User: How does a nanobody grip a patch where acidic side chains lie close to an arginine and several hydrophobic groups? The target is a transcriptional repressor from a Clostridiaceae bacterium.

Target sequence: MNIRRQASFAKLLQRHGLKVTGIRLAILDYLSETEDHPSSETIYRTLMEQGIHCVPASIYNNVNVLKEKGVLKDLHLGDTEIRYDAMLEPHSHFYCKKCRRVWNTSIQPPVLEEKILPGFQVDDSELIYHGICSDCLFIEGN

Starting nanobody: DVQLQASGGGSVQAGGSLRLSCVASQNLLTFSSLGWYRQVPGSQRERVALILGDKTKEAGSVEGRFTISRDNAKNSIYLQMNNLKPEDSAVYYCRASLYDEYWGQGTQVTVSS

Structure prediction before any mutation:
């Protein structure tokens, strides 16, 4: 774990009113290095493999707290697992309904102009492309 | 980071066989997609064979002649190439992917008539 990244994540947690703990730093460090968009179970298994021993409930609870405080976002992709993303800058995703992989795309969600929903408070937006990736098209095609 | 080392290319006469190997620097189970591609000068790299999860497929142009396989204990991906034809001459690349792509350095296959 990079000390500079650890200090950066500690400041992020404090800015959002969160206690700085080793498990929260480990979750953020993992999510910052991966583009896998992992589920809570994947986060748990990965941290255990890295020697960060915890019970699954601790991961689930900490991920939920981080999401509630806006440190990470959940992705609702229409499958049974919620996926998590620590990239809070505007971007979009592609979801393959066959292999369930998720990619980041460089396309940003359009900014909602005030005139479209006047007097509304918009807290979040997301753009998700659903389809079949090139590997899955190949495996299923002739 | 992830490294893929391809080998097994060479020169062979038409009708011959070669077996390509690709050794990964980490456990193959960490990837969802494993494959072999080939490229001739002046053309785009084309997919030849794919393992995706527990499914496999070879391209129609090599149907029945090429077989992709893997050995998880050896972190290795194979391409068995039988009944080789001159049009199979190319540089063959292995690929491994989950969210990022990793490519081998390529191995030359030359099939003479």
């Amino acid at each position: 774990m990079n000390i500079r990244r650890q200090a950066s994540f500690a400041k992020l947690l404090q800015r959002h009113g969160l206690k700085v703990t080793g498990i929260r730093l480990a979750i953020l460090d993992y999510l910052s290095e991966t583009e896998d968009h992992p589920s809570s179970e994947t986060i748990y298994r990965t941290l255990m493999e890295q020697g960060i021993h915890c019970v699954p409930a601790s991961i689930y609870n900490n991920v939920n707290v981080l999401k509630e405080k806006g440190v990470l976002k959940d992705l609702h992709l229409g499958d049974t697992e919620i996926r998590y993303d620590a990239m809070l800058e505007p971007h979009s995703h592609f979801y393959c309904k066959k292999c369930r992989r998720v990619w980041n795309t460089s396309i940003q969600p359009p900014v909602l102009e005030e005139k479209i929903l006047p007097g509304f408070q918009v807290d979040d937006s997301e753009l998700i492309y659903h389809g079949i990736c090139s590997d899955c098209l190949f495996i299923e095609g002739n | 980071d992830v490294q893929l080392q391809a080998s097994g290319g060479g020169s062979v006469q038409a009708g011959g066989s070669l077996r390509l190997s690709c050794v990964a620097s980490q456990n193959l189970l960490t990837f969802s997609s494993l494959g072999w591609y080939r490229q001739v000068p002046g053309s785009q790299r084309e997919r030849v064979a794919l393992i995706l999860g527990d499914k496999t497929k070879e391209a129609g142009s090599v149907e029945g002649r090429f077989t992709i396989s893997r050995d998880n204990a050896k972190n290795s991906i194979y391409l068995q190439m039988n009944n080789l034809k001159p049009e199979d001459s190319a540089v063959y690349y292995c690929r491994a992917s989950l969210y990022d792509e990793y490519w081998g350095q390529g191995t030359q296959v030359t099939v003479s008539s």

Advisor: It has to pair charges and hydrogen bonds while covering the greasy surface. The structures and binding effects here are plausible, but they are computed, not measured. Numbering is sequential along each chain, with no antibody scheme.

User: The binder's Y99, in CDR3, packs on target D36. Should I expect Y99->K to leave binding intact, or change it?

Advisor: Leave it intact, by prediction. The lysine rests against target E35 without a salt bridge, perhaps just trading one modest contact for another. The parent sequence, meaning the best so far, stays.

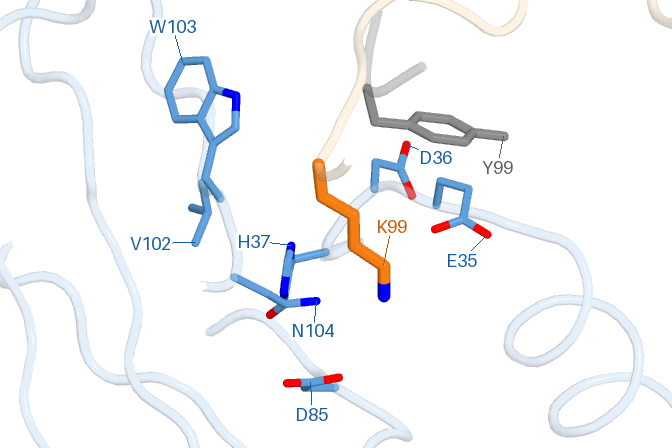
Y99->K near target E35 and D36, with the old side chain gray, the new one orange and target residues blue. Each close-up shows one of several predicted models, with close polar atoms joined by dashes; the text counts only contacts that most of the models share.

User: Binder L98, also in CDR3, hydrogen-bonds through its backbone to target R101. True or false: with L98->G, the nanobody binds less well than the parent sequence.

Advisor: False; it is predicted to bind about as well. Glycine makes no lasting contact, so that bond seems dispensable here. The change is not kept.

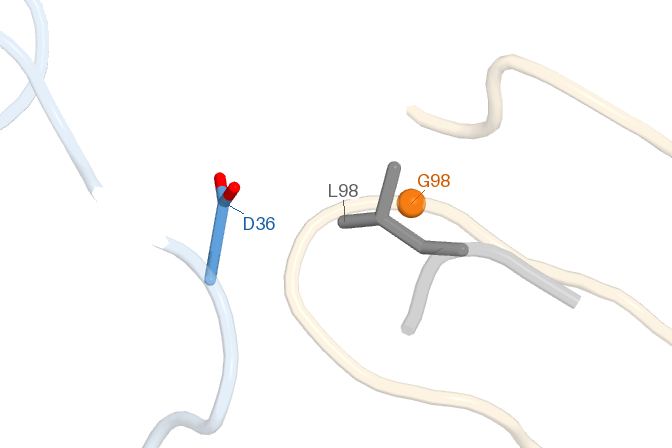
L98->G beside target D36.

User: In CDR2, binder K55 lies against target I139. Would binding be better or worse after K55->L?

Advisor: Neither, it should be similar. Leucine covers I139 too, probably doing what lysine's hydrocarbon stem does. K55 stays.

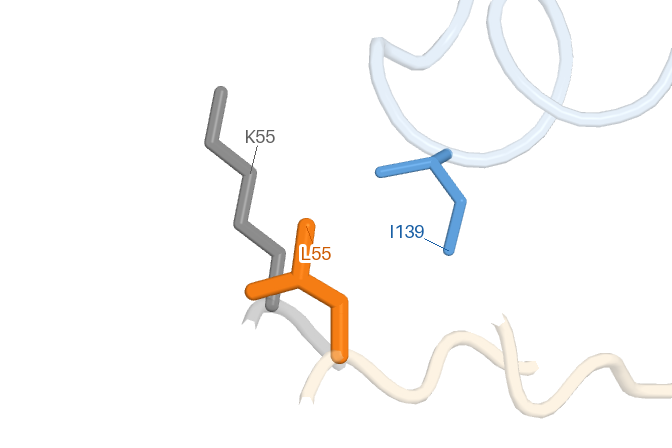
K55->L beside target I139.

User: Back to binder L98 and its backbone bond to target R101. Predict the direction in which L98->Y shifts affinity.

Advisor: Neither direction; predicted affinity holds. Tyrosine keeps that bond, and both packs on and hydrogen-bonds to target D36. The contacts don't explain why this brings no gain. Leucine stays.

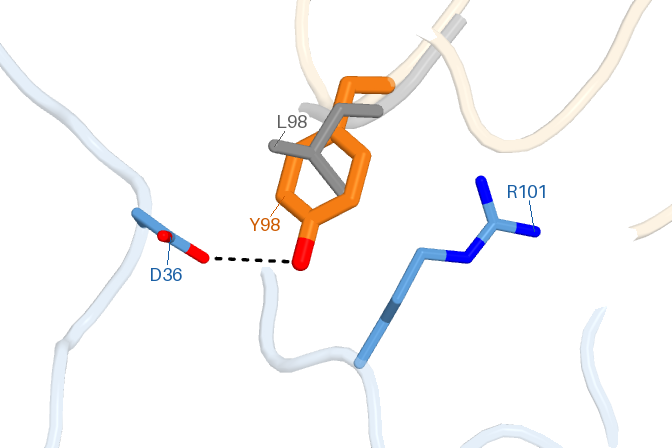
L98->Y with target D36 and R101.

User: Binder A59, in CDR2, touches target F138. Does A59->F leave binding intact?

Advisor: It changes predicted binding for the worse. The variant has no reliable bound arrangement and is dropped. A ring may not fit where a methyl group already meets F138.

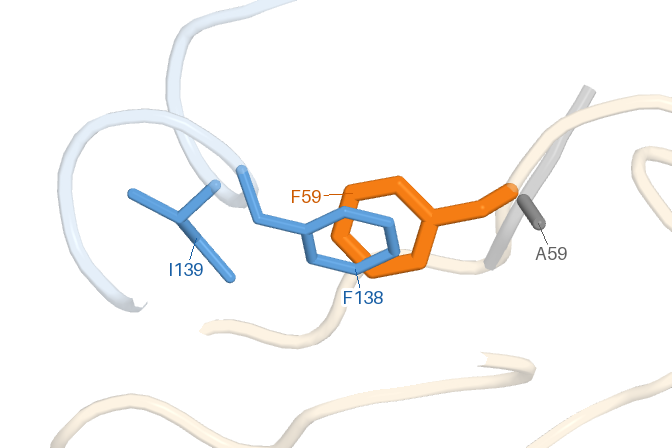
A59->F, laid onto the earlier design's pose, with target F138 and I139.

User: Binder R95, in CDR3, forms a salt bridge with target D135. True or false: R95->L weakens binding.

Advisor: False; modelled binding is much the same. Leucine makes no consistent contact, but the binder's framework R47 also pairs with D135, which may make this bridge expendable. The parent sequence stands.

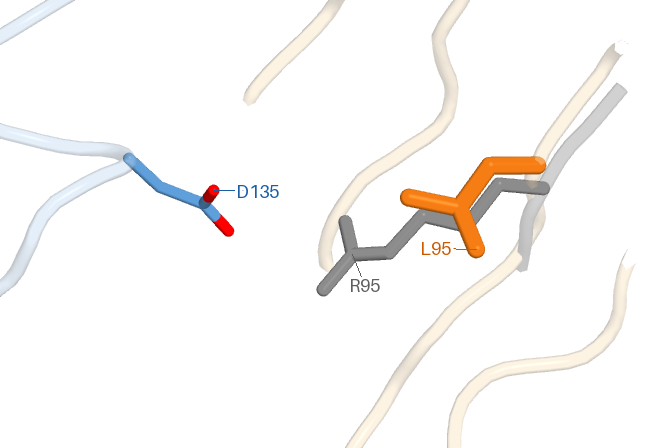
R95->L near target D135.

User: Binder S32, in CDR1, hydrogen-bonds to target R101. Better or worse after S32->K?

Advisor: Better, in the prediction. Lysine packs along R101, and binder Y99 gains contact with target R101 and W103. The longer chain may supply useful packing despite the like charges. This variant becomes the parent sequence.

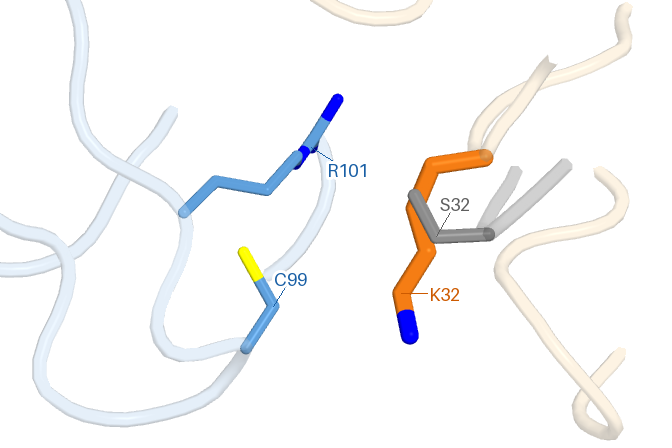
S32->K with target C99 and R101.

User: Binder Y99 now touches target E35, D36, R101, V102 and W103. Which way does Y99->A shift affinity?

Advisor: Upward; predicted affinity rises. Alanine touches only E35, while binder L98 settles against target D36 and R101. Removing the ring may let the loop seat more comfortably. The change joins K32 in the parent sequence.

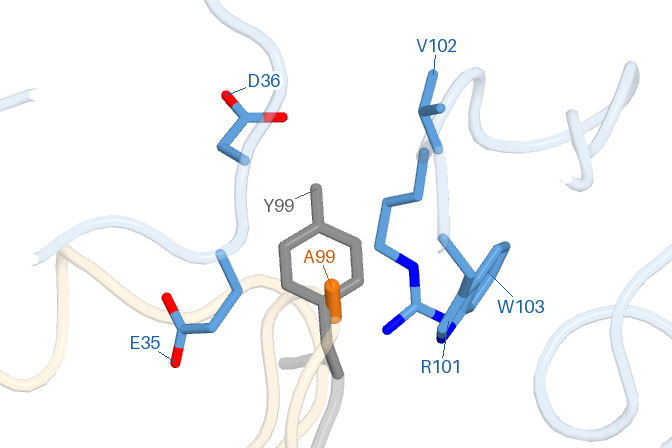
Y99->A among target E35, D36, R101, V102 and W103.

User: Binder L50, in CDR2, packs against target D135, F138 and I139. Should I expect L50->F to change binding?

Advisor: Yes, much for the worse by prediction. No convincing complex emerges, and leucine stays. It probably fits this helix too snugly for a broad, rigid ring to replace it.

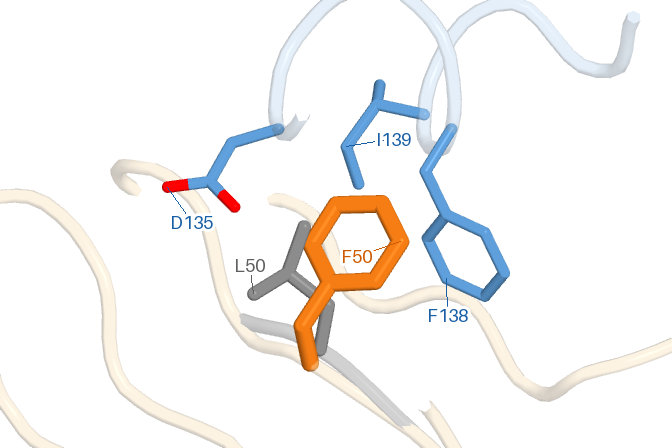
L50->F, laid onto the earlier design's pose, with target D135, F138 and I139.

User: Binder A99 rests on target E35. True or false: with A99->F, the nanobody no longer binds as well.

Advisor: True, it is expected to bind far less well, with no dependable pose. Alanine stays. Crowding may contribute, but tyrosine is accommodated here in earlier designs, so size alone cannot explain the loss.

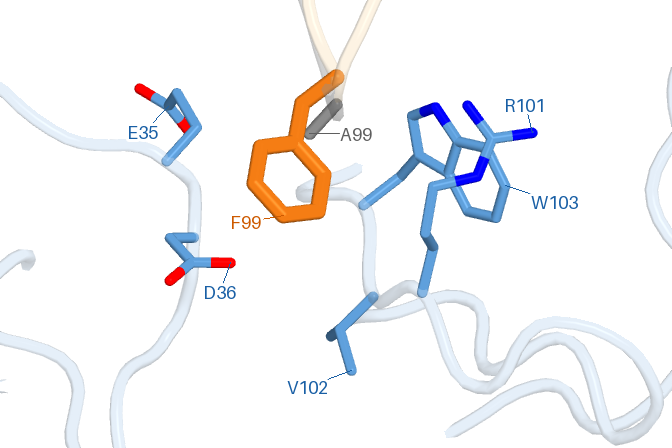
A99->F among target E35, D36, R101, V102 and W103.

User: Binder Y102, at the end of CDR3, packs on target E35 and hydrogen-bonds to it. Better or worse after Y102->G?

Advisor: Worse, the prediction says. Glycine loses hold of the target. The binder also loses R95's bridge to D135, L98's contact with D36 and A99's with E35, suggesting that the tyrosine braces the whole loop. It stays.

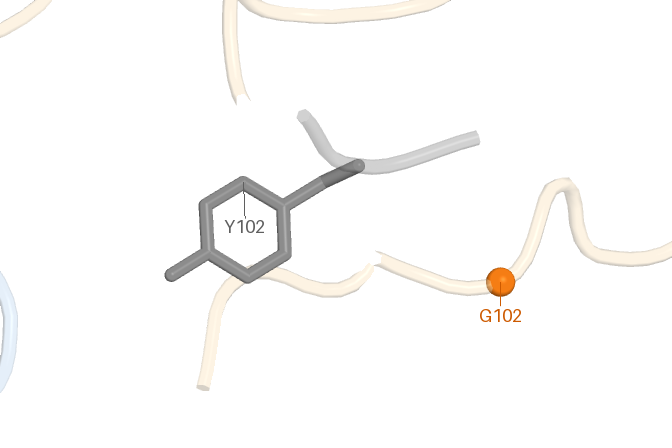
Y102->G, with the old binder laid onto the new pose and no target residue close enough to draw.

User: Binder R95 still bridges to target D135. Predict how R95->W shifts affinity.

Advisor: Downward; computed affinity drops, so arginine stays. Tryptophan only grazes target W103 and D135, and binder L98 stops packing on R101. Since leucine is tolerated in the starting design, bulk is a likelier culprit than lost charge.

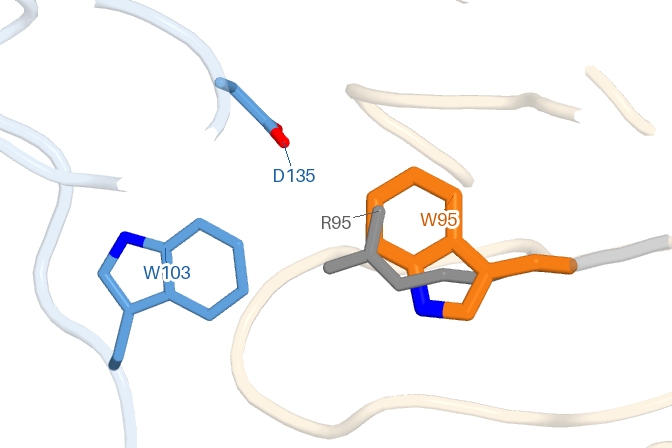
R95->W, with the old binder laid onto the new pose, near target W103 and D135.

User: Binder S33, in CDR1, hydrogen-bonds to target D135. Does S33->Y preserve binding or change it?

Advisor: It makes predicted binding far worse, leaving no trustworthy pose. Tyrosine's hydroxyl sits much farther from the backbone, so it probably overshoots the site that serine fits. Serine stays.

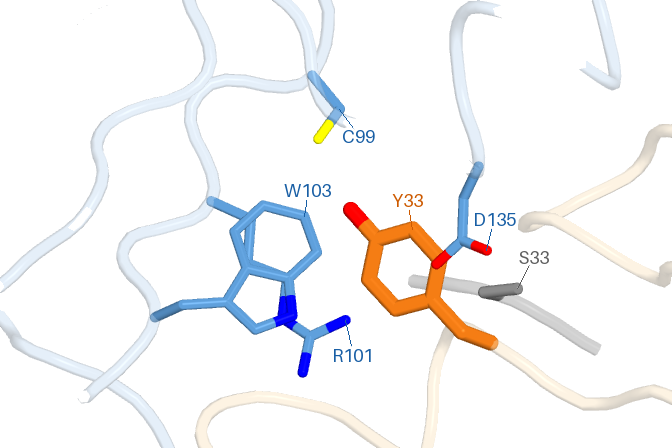
S33->Y with target C99, R101, W103 and D135.

User: Binder S97, in CDR3, just brushes target R101. True or false: S97->Y reduces binding.

Advisor: True, and by a large predicted margin. Tyrosine packs on and hydrogen-bonds to target W103, and binder K32 gains hydrogen bonds to R101 and V102, while L98 loses its packing on R101. These contacts hardly explain so large a loss, though the ring may displace the loop. The variant is dropped.

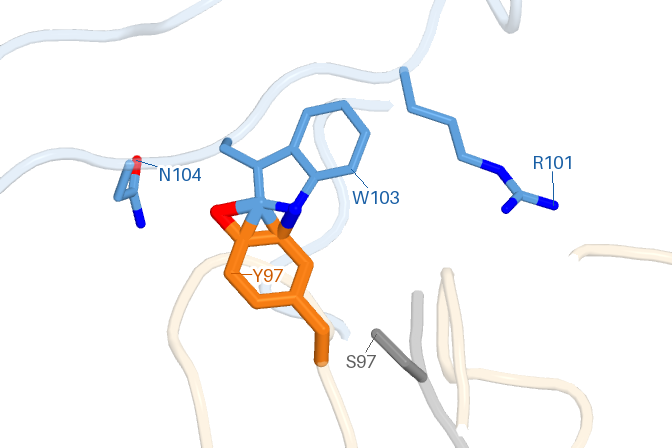
S97->Y with target R101, W103 and N104.

User: Binder K32 lies along target R101. Would binding be better or worse after K32->F?

Advisor: Far worse, as modelled, although phenylalanine packs on both R101 and D36. A rigid, uncharged ring may suit this polar spot poorly compared with serine or lysine. K32 stays.

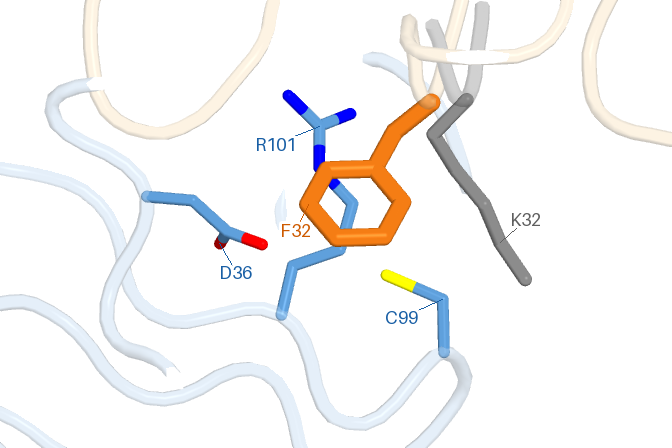
K32->F with target D36, C99 and R101.

User: Binder L98 now packs on target D36 and R101, with its backbone bond to R101. In this parent sequence, which way does L98->G move affinity?

Advisor: Upward; affinity is predicted to rise, and the change is kept. Glycine retains the backbone bond. Binder K32 reaches target D36, R47 hydrogen-bonds to S134, and A99 swaps its packing on E35 for a bond between backbones. Extra room and flexibility probably help. The same change is neutral in the starting design, so its benefit seems to depend on K32, A99 or both.

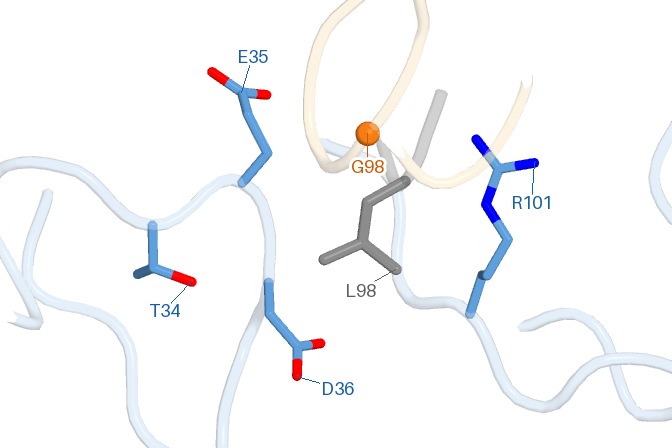
L98->G with target T34, E35, D36 and R101.

User: Which design is best overall?

Advisor: The one carrying S32->K/L98->G/Y99->A. It is predicted to bind far better than the start, with moderate confidence in its interface.

Final sequence: DVQLQASGGGSVQAGGSLRLSCVASQNLLTFKSLGWYRQVPGSQRERVALILGDKTKEAGSVEGRFTISRDNAKNSIYLQMNNLKPEDSAVYYCRASGADEYWGQGTQVTVSS

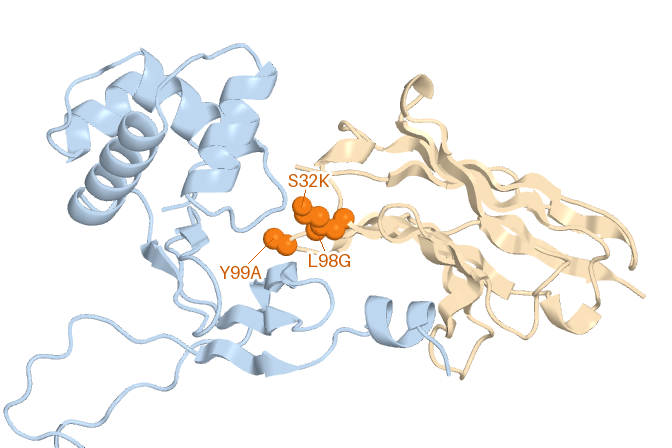
The final complex, with the target pale blue, the binder pale orange and side chains that differ from the start as orange spheres.

User: What does this target want from a binder?

Advisor: On the helix bearing target D135, F138 and I139, the predictions favor compact packing from binder L50 and A59, alongside L52 and K57. Position 55 accepts lysine or leucine. Binder S33, R47 and R95 give D135 polar partners, though R95's charge appears optional.

Around target E35, D36 and R101, they favor lysine at binder 32, which packs on R101 and forms a salt bridge with D36 in the final design. They also favor small CDR3 residues, S97, G98 and A99, whose hydroxyl or backbone makes the hydrogen bonds, with Y102 retained against E35.

They disfavor introducing aromatic rings at binder 32, 33, 50, 59, 95 and 97, or putting phenylalanine at 99, even where a ring adds contacts.